The target is a C-type lysozyme inhibitor domain-containing protein from a Betaproteobacteria bacterium; the sequence used may be just one domain of it.

Target sequence: MRHFAGFIATLTVSTGLANTNALQRTEAVQSGLYRCHQAAQVMVKSIAPDQSSIVIQFKGKDYLLFAIDTDTGALRYQDPRSGITWIKIPLKSMLLDSRLGRQLANDCRL

The binder is a nanobody of 125 residues, starting as: DVQLVESGGGLVQPGGSLRLSCAASGRTVSSYVMGWFRQAPGKAREFVVAINSRGSTKDAVSLEGRFTISRDNAKNTVYLQINSLRPEDTAVYYCASGDEYGGYVPEEEELYDYWGQGTLVTVSS

Structure prediction before any mutation:
Amino acid sequence: MRHFAGFIATLTVSTGLANTNALQRTEAVQSGLYRCHQAAQVMVKSIAPDQSSIVIQFKGKDYLLFAIDTDTGALRYQDPRSGITWIKIPLKSMLLDSRLGRQLANDCRL
Amino acid sequence: DVQLVESGGGLVQPGGSLRLSCAASGRTVSSYVMGWFRQAPGKAREFVVAINSRGSTKDAVSLEGRFTISRDNAKNTVYLQINSLRPEDTAVYYCASGDEYGGYVPEEEELYDYWGQGTLVTVSS
Repeated sequence: MRHFAGFIATLTVSTGLANTNALQRTEAVQSGLYRCHQAAQVMVKSIAPDQSSIVIQFKGKDYLLFAIDTDTGALRYQDPRSGITWIKIPLKSMLLDSRLGRQLANDCRL
Repeated sequence: DVQLVESGGGLVQPGGSLRLSCAASGRTVSSYVMGWFRQAPGKAREFVVAINSRGSTKDAVSLEGRFTISRDNAKNTVYLQINSLRPEDTAVYYCASGDEYGGYVPEEEELYDYWGQGTLVTVSS
């Protein structure tokens, strides 16, 4: 839990250094329409102010996803019931069905 | 502290086989994702093969099934079996460990948090 709380506070340190862009991208999910491979789309509709959850829409259905701590610095949000999981890493995002082990949408970008 | 130590690298001839080992401490190999990556001279590190705690595996399609991961839970060790070696397989091979993602076996190096020092495999041309 300490990683998310600490990272939010550190994002407000606006020294303006370009070298923090990679960390900033891995530390915050951005709302908007993501275009993915094979014409798949994921809409990140809202992000809780404390970044503890997000709402996404995929194929017309909304999912409330909760943040899960990671050791890698990847951002991970999951619906524990369905296993629908949003992952953000520096260069891309992806949507998984973690129960079945399938990628539902790959290489998602704004 | 998690430590991963690779061994078994060396000089081999094309068409040969080689088995690399990765001894783990501080993390039980049967409870985490374990993977192999490689980095050829002057190239980006690339995914080779991985196994998750459920025993599901994923290998890079471009490697045509020549690379197989296995594990020995009693020795807390994973193995990379490399068959039909080619000169382009010359690289430093790294063992890595990451969190579980349910049934998903990660190919993305950003999802691995611990890395070994690497072991060099040279395939003579």

The site on the target spans strand residues, including Arg76, Ile87, Ile89, Lys92, Met94, Leu96, Gly101 and Gln103, and loop residues, including Asp71, Thr72, Ser98 and Arg99. The starting nanobody meets it mainly through the CDR3 loop. Numbering runs sequentially along each chain, without an antibody scheme.

Every structure and binding effect described here is computed, not measured. All mutations are in the binder, and each variant is built from and compared with the working design, the best so far.

## Arg54 and Gly103

Q: Do Arg54 to Asp and Gly103 to Ala leave binding intact?

A: Yes, and they are predicted to improve it. In CDR2, Arg54 only grazes the target's Arg99, and Asp54 makes no lasting contact. In CDR3, Ala103 keeps glycine's backbone hydrogen bond with the target's Ser98. Elsewhere, the binder's Tyr101 gains contact with target Leu96, while its Glu108 loses a salt bridge to target Lys92. Removing a positive charge near Arg99 may help, as may stiffening the loop, but neither mutation is tested alone. Both enter the working design.

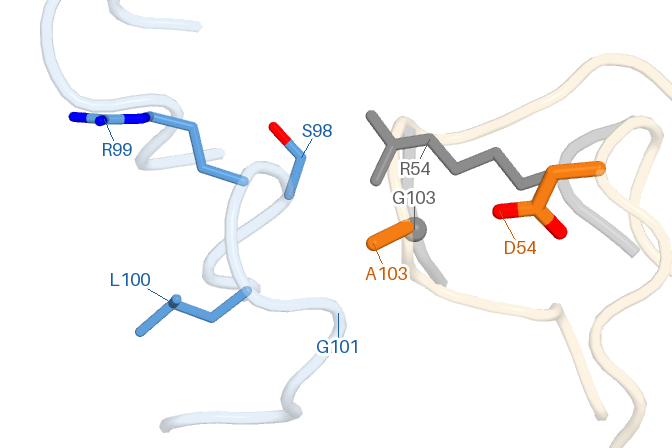
Gly103 to Ala and Arg54 to Asp near target Ser98 and Arg99, with old side chains gray, new ones orange and target residues blue. Here and below, any dashes link polar atoms that lie close in one sampled model; the text counts only contacts that most of the models share.

## Tyr101

Q: With Tyr101 to Asn, would the binder hold the target more firmly?

A: No, much less firmly, by prediction. This CDR3 tyrosine rests against the target's Arg76, Ile87 and Leu96. The nanobody now adopts a different pose, with Asn101 touching target Ile89 and hydrogen bonding to Lys92. A small amide probably cannot replace the broad ring.

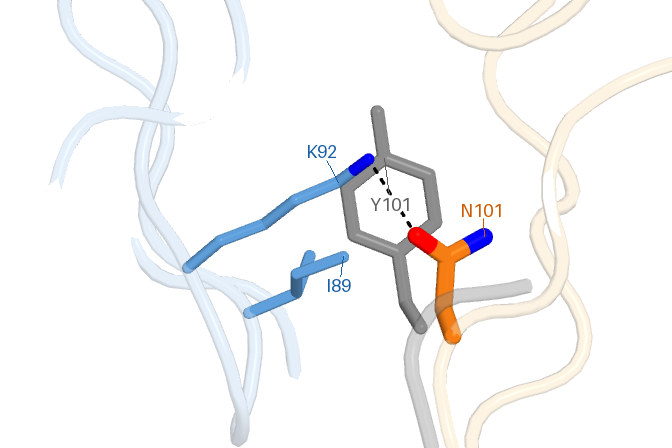
Tyr101 to Asn near target Ile89 and Lys92, with the old binder laid onto the new pose.

## Asp113

Q: If Asp113 to Glu is made, is the result a stronger or weaker binder?

A: Stronger, in the model. Asp113, in CDR3, touches the target's Asp71 and Thr72. Glu113 loses the Thr72 contact and still lies against Asp71, negative charge beside negative charge. The longer side chain may have more freedom to ease that repulsion, though the contacts do not explain the gain. Glu113 is carried forward.

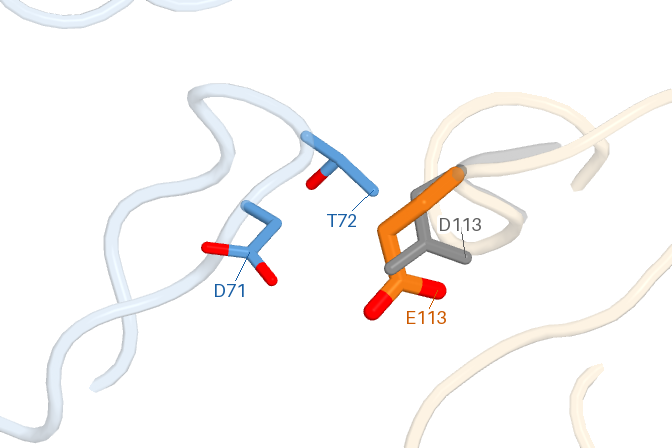
Asp113 to Glu beside target Asp71 and Thr72.

## Tyr104

Q: Does binding survive Tyr104 to Phe?

A: No, it is predicted to suffer badly. Tyr104, in CDR3, lies against the target's Leu96, Gly101 and Gln103 and hydrogen bonds to Gln103. The variant cannot be placed reliably on the target. Phenylalanine lacks only the hydroxyl, which suggests that this polar group helps anchor the loop.

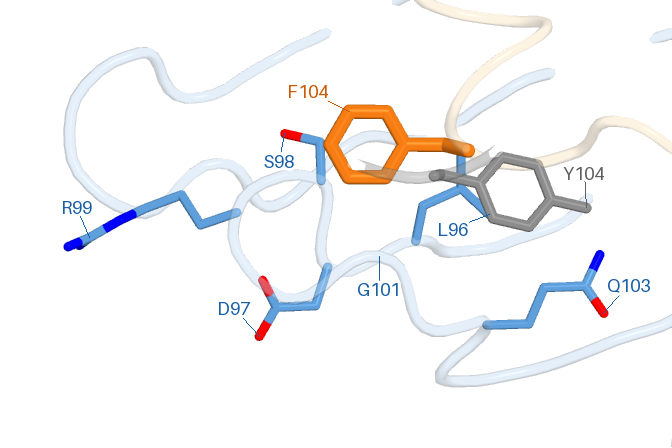
Tyr104 to Phe laid onto the earlier pose, near target Leu96, Gly101 and Gln103.

## Gly102 and Tyr104

Q: Would Gly102 to Leu with Tyr104 to Asn give a firmer hold?

A: No, the predicted hold is far looser, with no dependable pose. Gly102, in CDR3, just brushes the target's Ser98, and leucine adds bulk there. Asn104 can form hydrogen bonds but probably lacks the reach to cover target Leu96 and meet Gln103. Either change could be responsible.

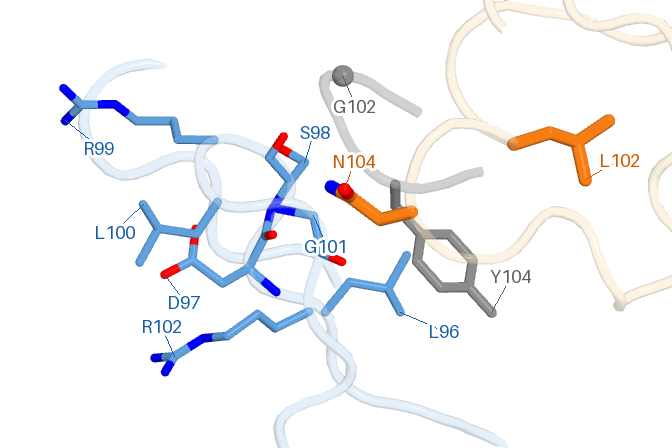
Gly102 to Leu and Tyr104 to Asn laid onto the earlier pose, near target Leu96, Ser98 and Gly101.

## Tyr101 and Leu111

Q: Do Tyr101 to Phe and Leu111 to Pro make a stronger or weaker binder?

A: Much weaker, as computed, and its placement is uncertain. Phe101 removes the hydroxyl from the ring beside target Arg76. Leu111, in CDR3, only skims the target's Thr72, Ala74, Ile87 and Ile89, but proline restricts the backbone and could reshape the loop. This pair cannot separate the two effects.

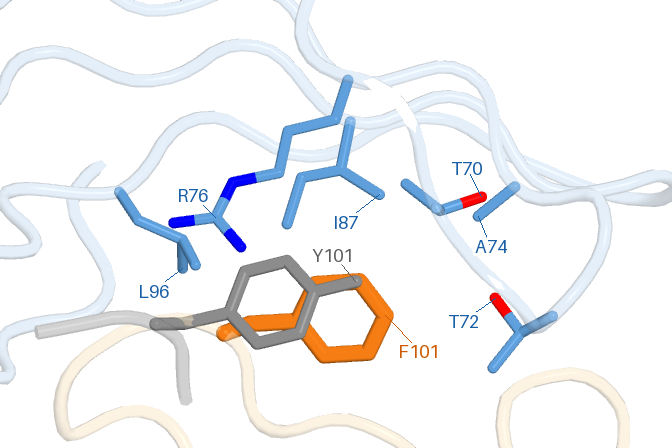
Tyr101 to Phe near target Arg76, Ile87 and Leu96.

## Tyr104 and Glu113

Q: Is binding preserved with Tyr104 to Phe and Glu113 to Asp?

A: No, the prediction is a large loss. Phe104 still touches the target's Leu96 but gives up Gly101 and Gln103, hydrogen bond included. Asp113 stays near the like charge of target Asp71 and rests on Thr72. The salt bridge from binder Glu108 to target Lys92 returns without rescuing the variant. Both mutations run against earlier results.

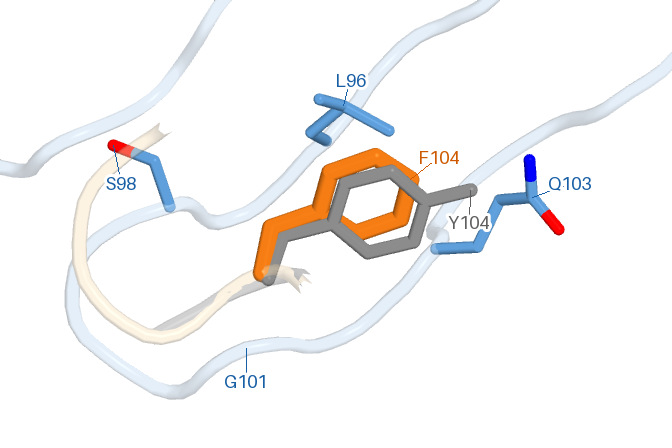
Tyr104 to Phe near target Leu96, Gly101 and Gln103.

## Tyr101 and Tyr104

Q: Given Tyr101 to Lys and Tyr104 to Pro, would the nanobody grip more tightly?

A: No, far less tightly in the prediction, which yields no trustworthy pose. Lysine brings a positive charge where the ring meets the target's Arg76. Proline offers neither the long ring nor the hydroxyl that suits target Leu96 and Gln103. Both plausibly contribute.

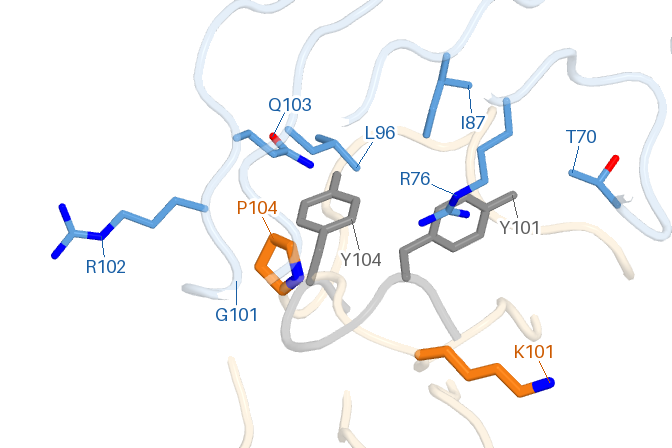
Tyr101 to Lys and Tyr104 to Pro near target Arg76, Ile87, Leu96 and Gln103.

## Glu100 and Tyr104

Q: Is the binder stronger or weaker after Glu100 to Asn and Tyr104 to Leu?

A: Far weaker, by computation, with its position unresolved. Glu100, in CDR3, hydrogen bonds through its backbone to the target's Arg76. Asparagine could in principle keep that bond, but drops a negative charge near the arginine. Leucine's side chain cannot hydrogen bond to target Gln103. Their separate effects are unclear here.

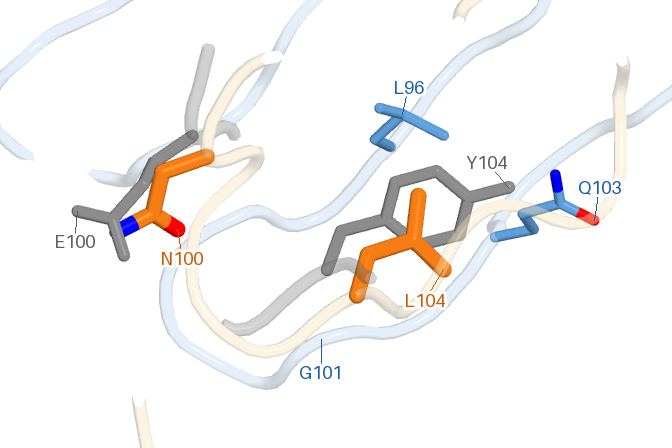
Glu100 to Asn and Tyr104 to Leu, with target Leu96, Gly101 and Gln103.

## Gly102

Q: Does Gly102 to Asp leave binding intact?

A: No, it severely impairs predicted binding, and no clear pose emerges. Glycine's faint contact with the target's Ser98 hardly explains this. Sitting between the binder's Tyr101 and Tyr104, it may permit a tight turn or occupy a space too small for a side chain, which would also fit the earlier leucine variant.

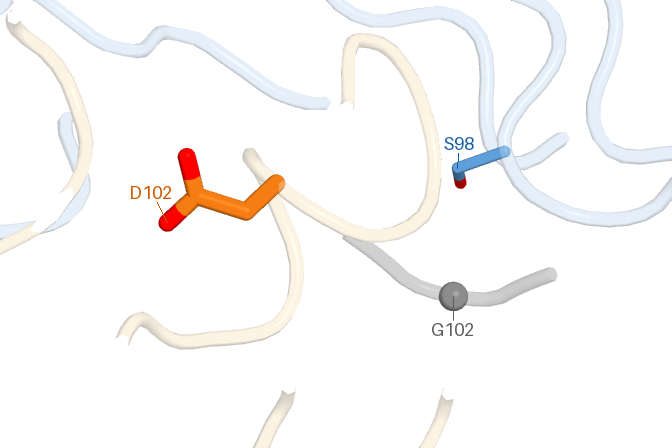
Gly102 to Asp laid onto the earlier pose, beside target Ser98.

## Tyr104 and Glu108

Q: Would Tyr104 to Lys and Glu108 to Arg fasten the binder more securely?

A: No, much less securely in the model, which cannot place it with confidence. In the working design, CDR3's Glu108 touches the target's Met94 and, like Tyr104, hydrogen bonds to its Gln103. The variant replaces both partners of that glutamine, and Arg108 may also be repelled by target Lys92.

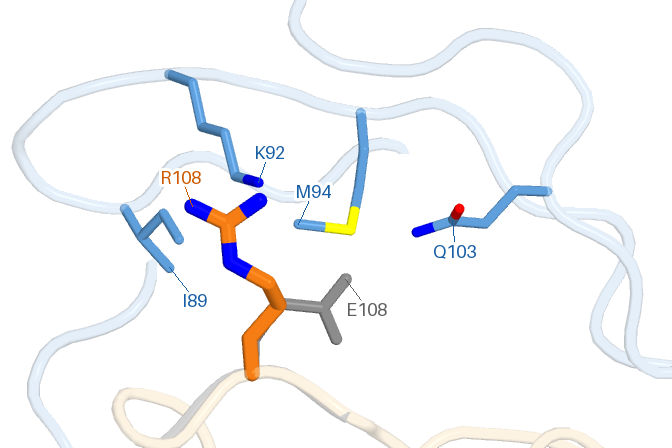
Glu108 to Arg laid onto the earlier pose, near target Lys92, Met94 and Gln103.

## Tyr104

Q: Does Tyr104 to Leu, on its own, strengthen or weaken the binder?

A: It is predicted to weaken it greatly, leaving the pose in doubt. Leucine could suit the target's nonpolar Leu96, but has no flat ring to lay over Gly101 and no hydroxyl for Gln103. Hydrophobicity alone appears insufficient, and this mutation could account for the earlier loss alongside Asn100.

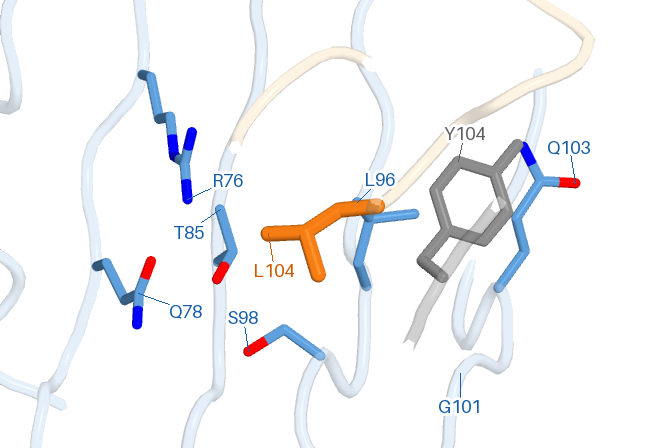
Tyr104 to Leu laid onto the earlier pose, near target Leu96, Gly101 and Gln103.

## Glu110 and Glu113

Q: Does binding hold up under Glu110 to Thr and Glu113 to Gln?

A: No, it falls sharply in the prediction. Glu110, in CDR3, touches the target's Ile89 and makes a backbone hydrogen bond to its Thr72. Thr110 keeps only the Ile89 contact. Gln113 still touches target Asp71, now without the like charge. That should be favorable, so suspicion falls on the lost hydrogen bond, though neither mutation is isolated.

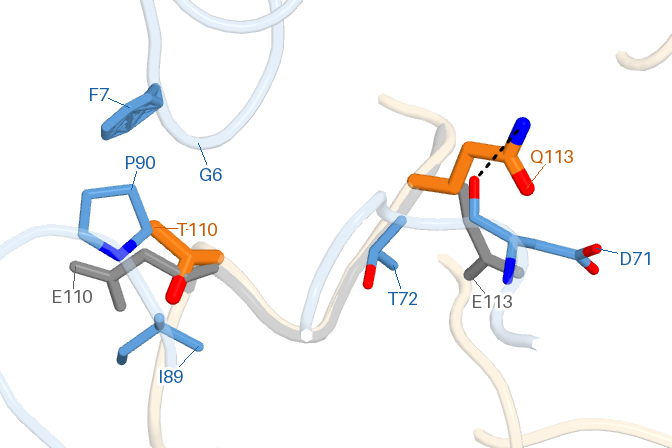
Glu110 to Thr and Glu113 to Gln near target Asp71, Thr72 and Ile89, with the old binder laid onto the new pose.

## Glu110 and Leu111

Q: With Glu110 to Asn and Leu111 to Arg, would the hold be firmer?

A: No, it is expected to be far weaker, and the docking is uncertain. Asn110 shortens the side chain that meets the target's Ile89, while Arg111 puts a charge beside the nonpolar Ala74, Ile87 and Ile89 of the target. Either might unsettle this stretch of CDR3.

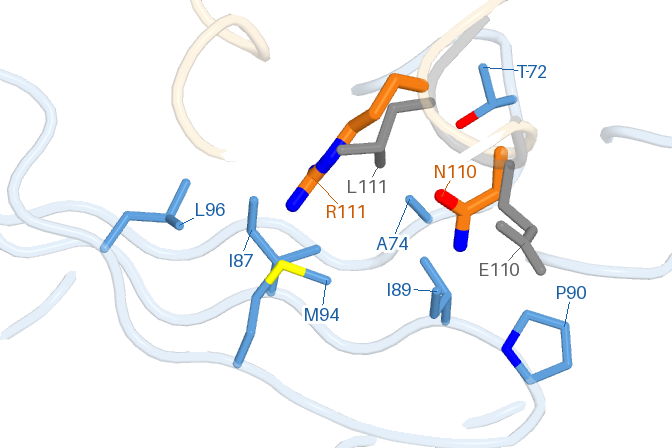
Glu110 to Asn and Leu111 to Arg laid onto the earlier pose, near target Thr72, Ala74, Ile87 and Ile89.

## Tyr101

Q: If Tyr101 to Phe is made alone, is the binder stronger or weaker?

A: Much weaker, according to the model. The pose shifts: the ring keeps the target's Ile87 but leaves Arg76 and Leu96 for Ile89, Lys92, Ser93 and Met94. Touching more residues evidently need not help. Tyrosine makes no identified hydrogen bond here, yet its hydroxyl seems to help position the ring by Arg76.

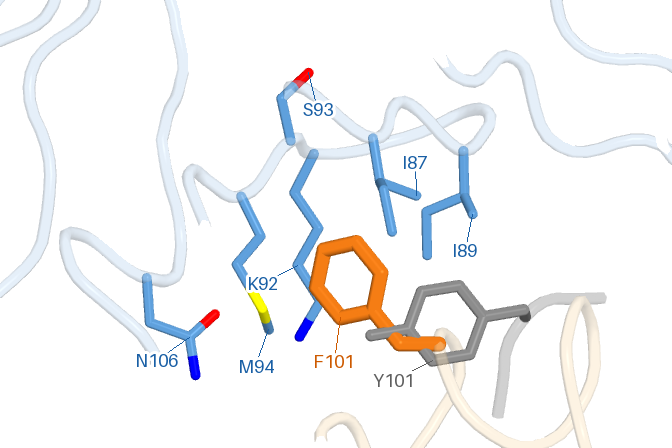
Tyr101 to Phe near target Ile87, Ile89, Lys92 and Met94, with the old binder laid onto the new pose.

## Ala103 and Glu113

Q: Do Ala103 to Tyr and Glu113 to Lys keep binding intact?

A: Yes, and predicted binding improves. Tyr103 retains the backbone hydrogen bond with the target's Ser98 and adds contact with its Arg99; aromatic rings often lie well against arginine. Lys113 still touches target Asp71 and replaces a like charge with an opposite one, although no salt bridge appears. Either or both may help, and both join the working design.

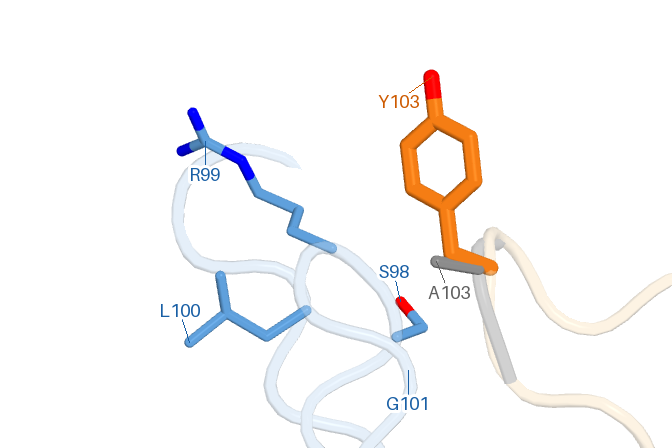
Ala103 to Tyr beside target Ser98 and Arg99.

## Tyr101 and Glu108

Q: Would Tyr101 to Arg and Glu108 to Pro make the binder cling more firmly?

A: No, far less firmly by prediction, with no convincing pose. Tyr101 currently rests on the target's Arg76 and Ile87, where another arginine risks repulsion. Glu108 lies against target Ile89 and Met94 and hydrogen bonds to Gln103, which proline's side chain cannot do. The blame cannot be divided.

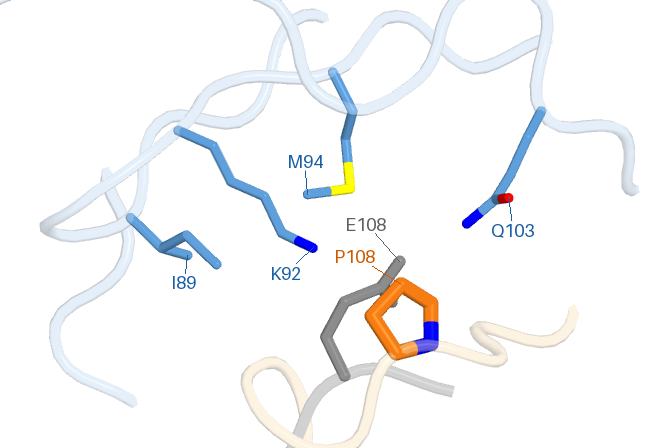
Glu108 to Pro near target Ile89, Met94 and Gln103.

## Tyr104 and Lys113

Q: Do Tyr104 to Ser and Lys113 to Asn yield a stronger or weaker binder?

A: A much weaker one, as modelled, with no settled placement. Serine keeps a hydroxyl but is probably too short to reach the target's Gln103 or cover its Leu96 and Gly101. Asn113 also removes the positive charge beside target Asp71, so serine may not be the only cause.

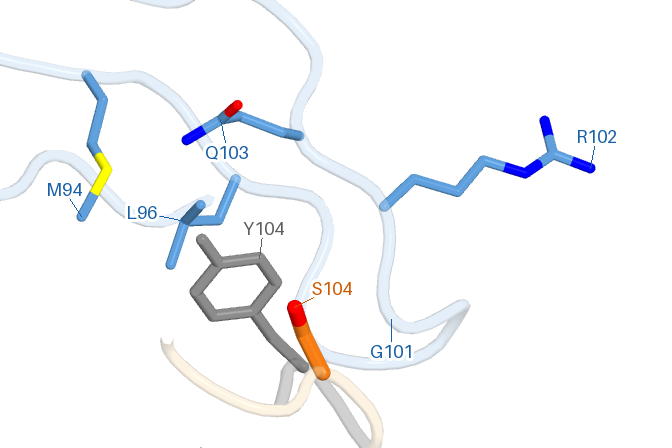
Tyr104 to Ser laid onto the earlier pose, near target Leu96, Gly101 and Gln103.

## What the target wants

The best design carries Arg54 to Asp, Gly103 to Tyr and Asp113 to Lys. It is predicted to bind far better than the start, with a confidently modelled interface.

Final sequence: DVQLVESGGGLVQPGGSLRLSCAASGRTVSSYVMGWFRQAPGKAREFVVAINSDGSTKDAVSLEGRFTISRDNAKNTVYLQINSLRPEDTAVYYCASGDEYGYYVPEEEELYKYWGQGTLVTVSS

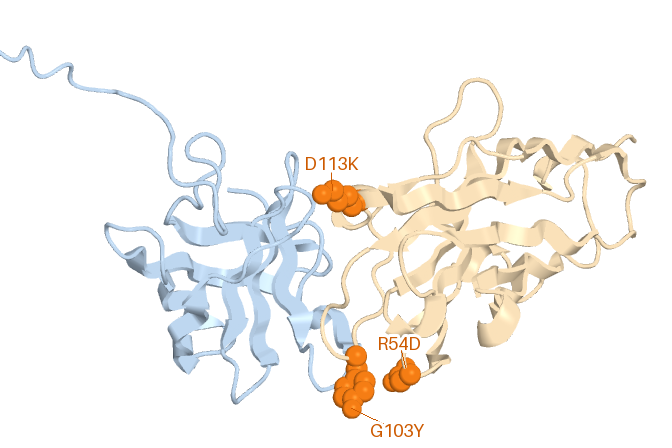
The final complex, with the target pale blue, the binder pale orange and side chains that differ from the start as orange spheres.

The predictions favor an interface carried by CDR3, with tyrosine at binder positions 101 and 104. Tyr101 covers the target's Arg76 and Ile87, while Tyr104 covers its Leu96 and Gly101 and hydrogen bonds to Gln103. Both ring and hydroxyl seem to matter, since even phenylalanine fares badly at either position. Glycine is favored at binder position 102.

Binder position 103 accepts more bulk, keeping its backbone bond to target Ser98 while a tyrosine reaches Arg99. At binder position 113, beside target Asp71, glutamate is favored over aspartate, and lysine does better still when paired with Tyr103. The evidence for Asp54 likewise comes only from a pair.

The predictions also favor keeping the binder's Glu100, Glu108 and Glu110, which hydrogen bond to target Arg76, Gln103 and Thr72 respectively, along with Leu111, though these are only ever changed in combination. They argue most clearly against replacing Tyr101 or Tyr104 or adding a side chain at 102, and more tentatively against proline or arginine at 108 and 111.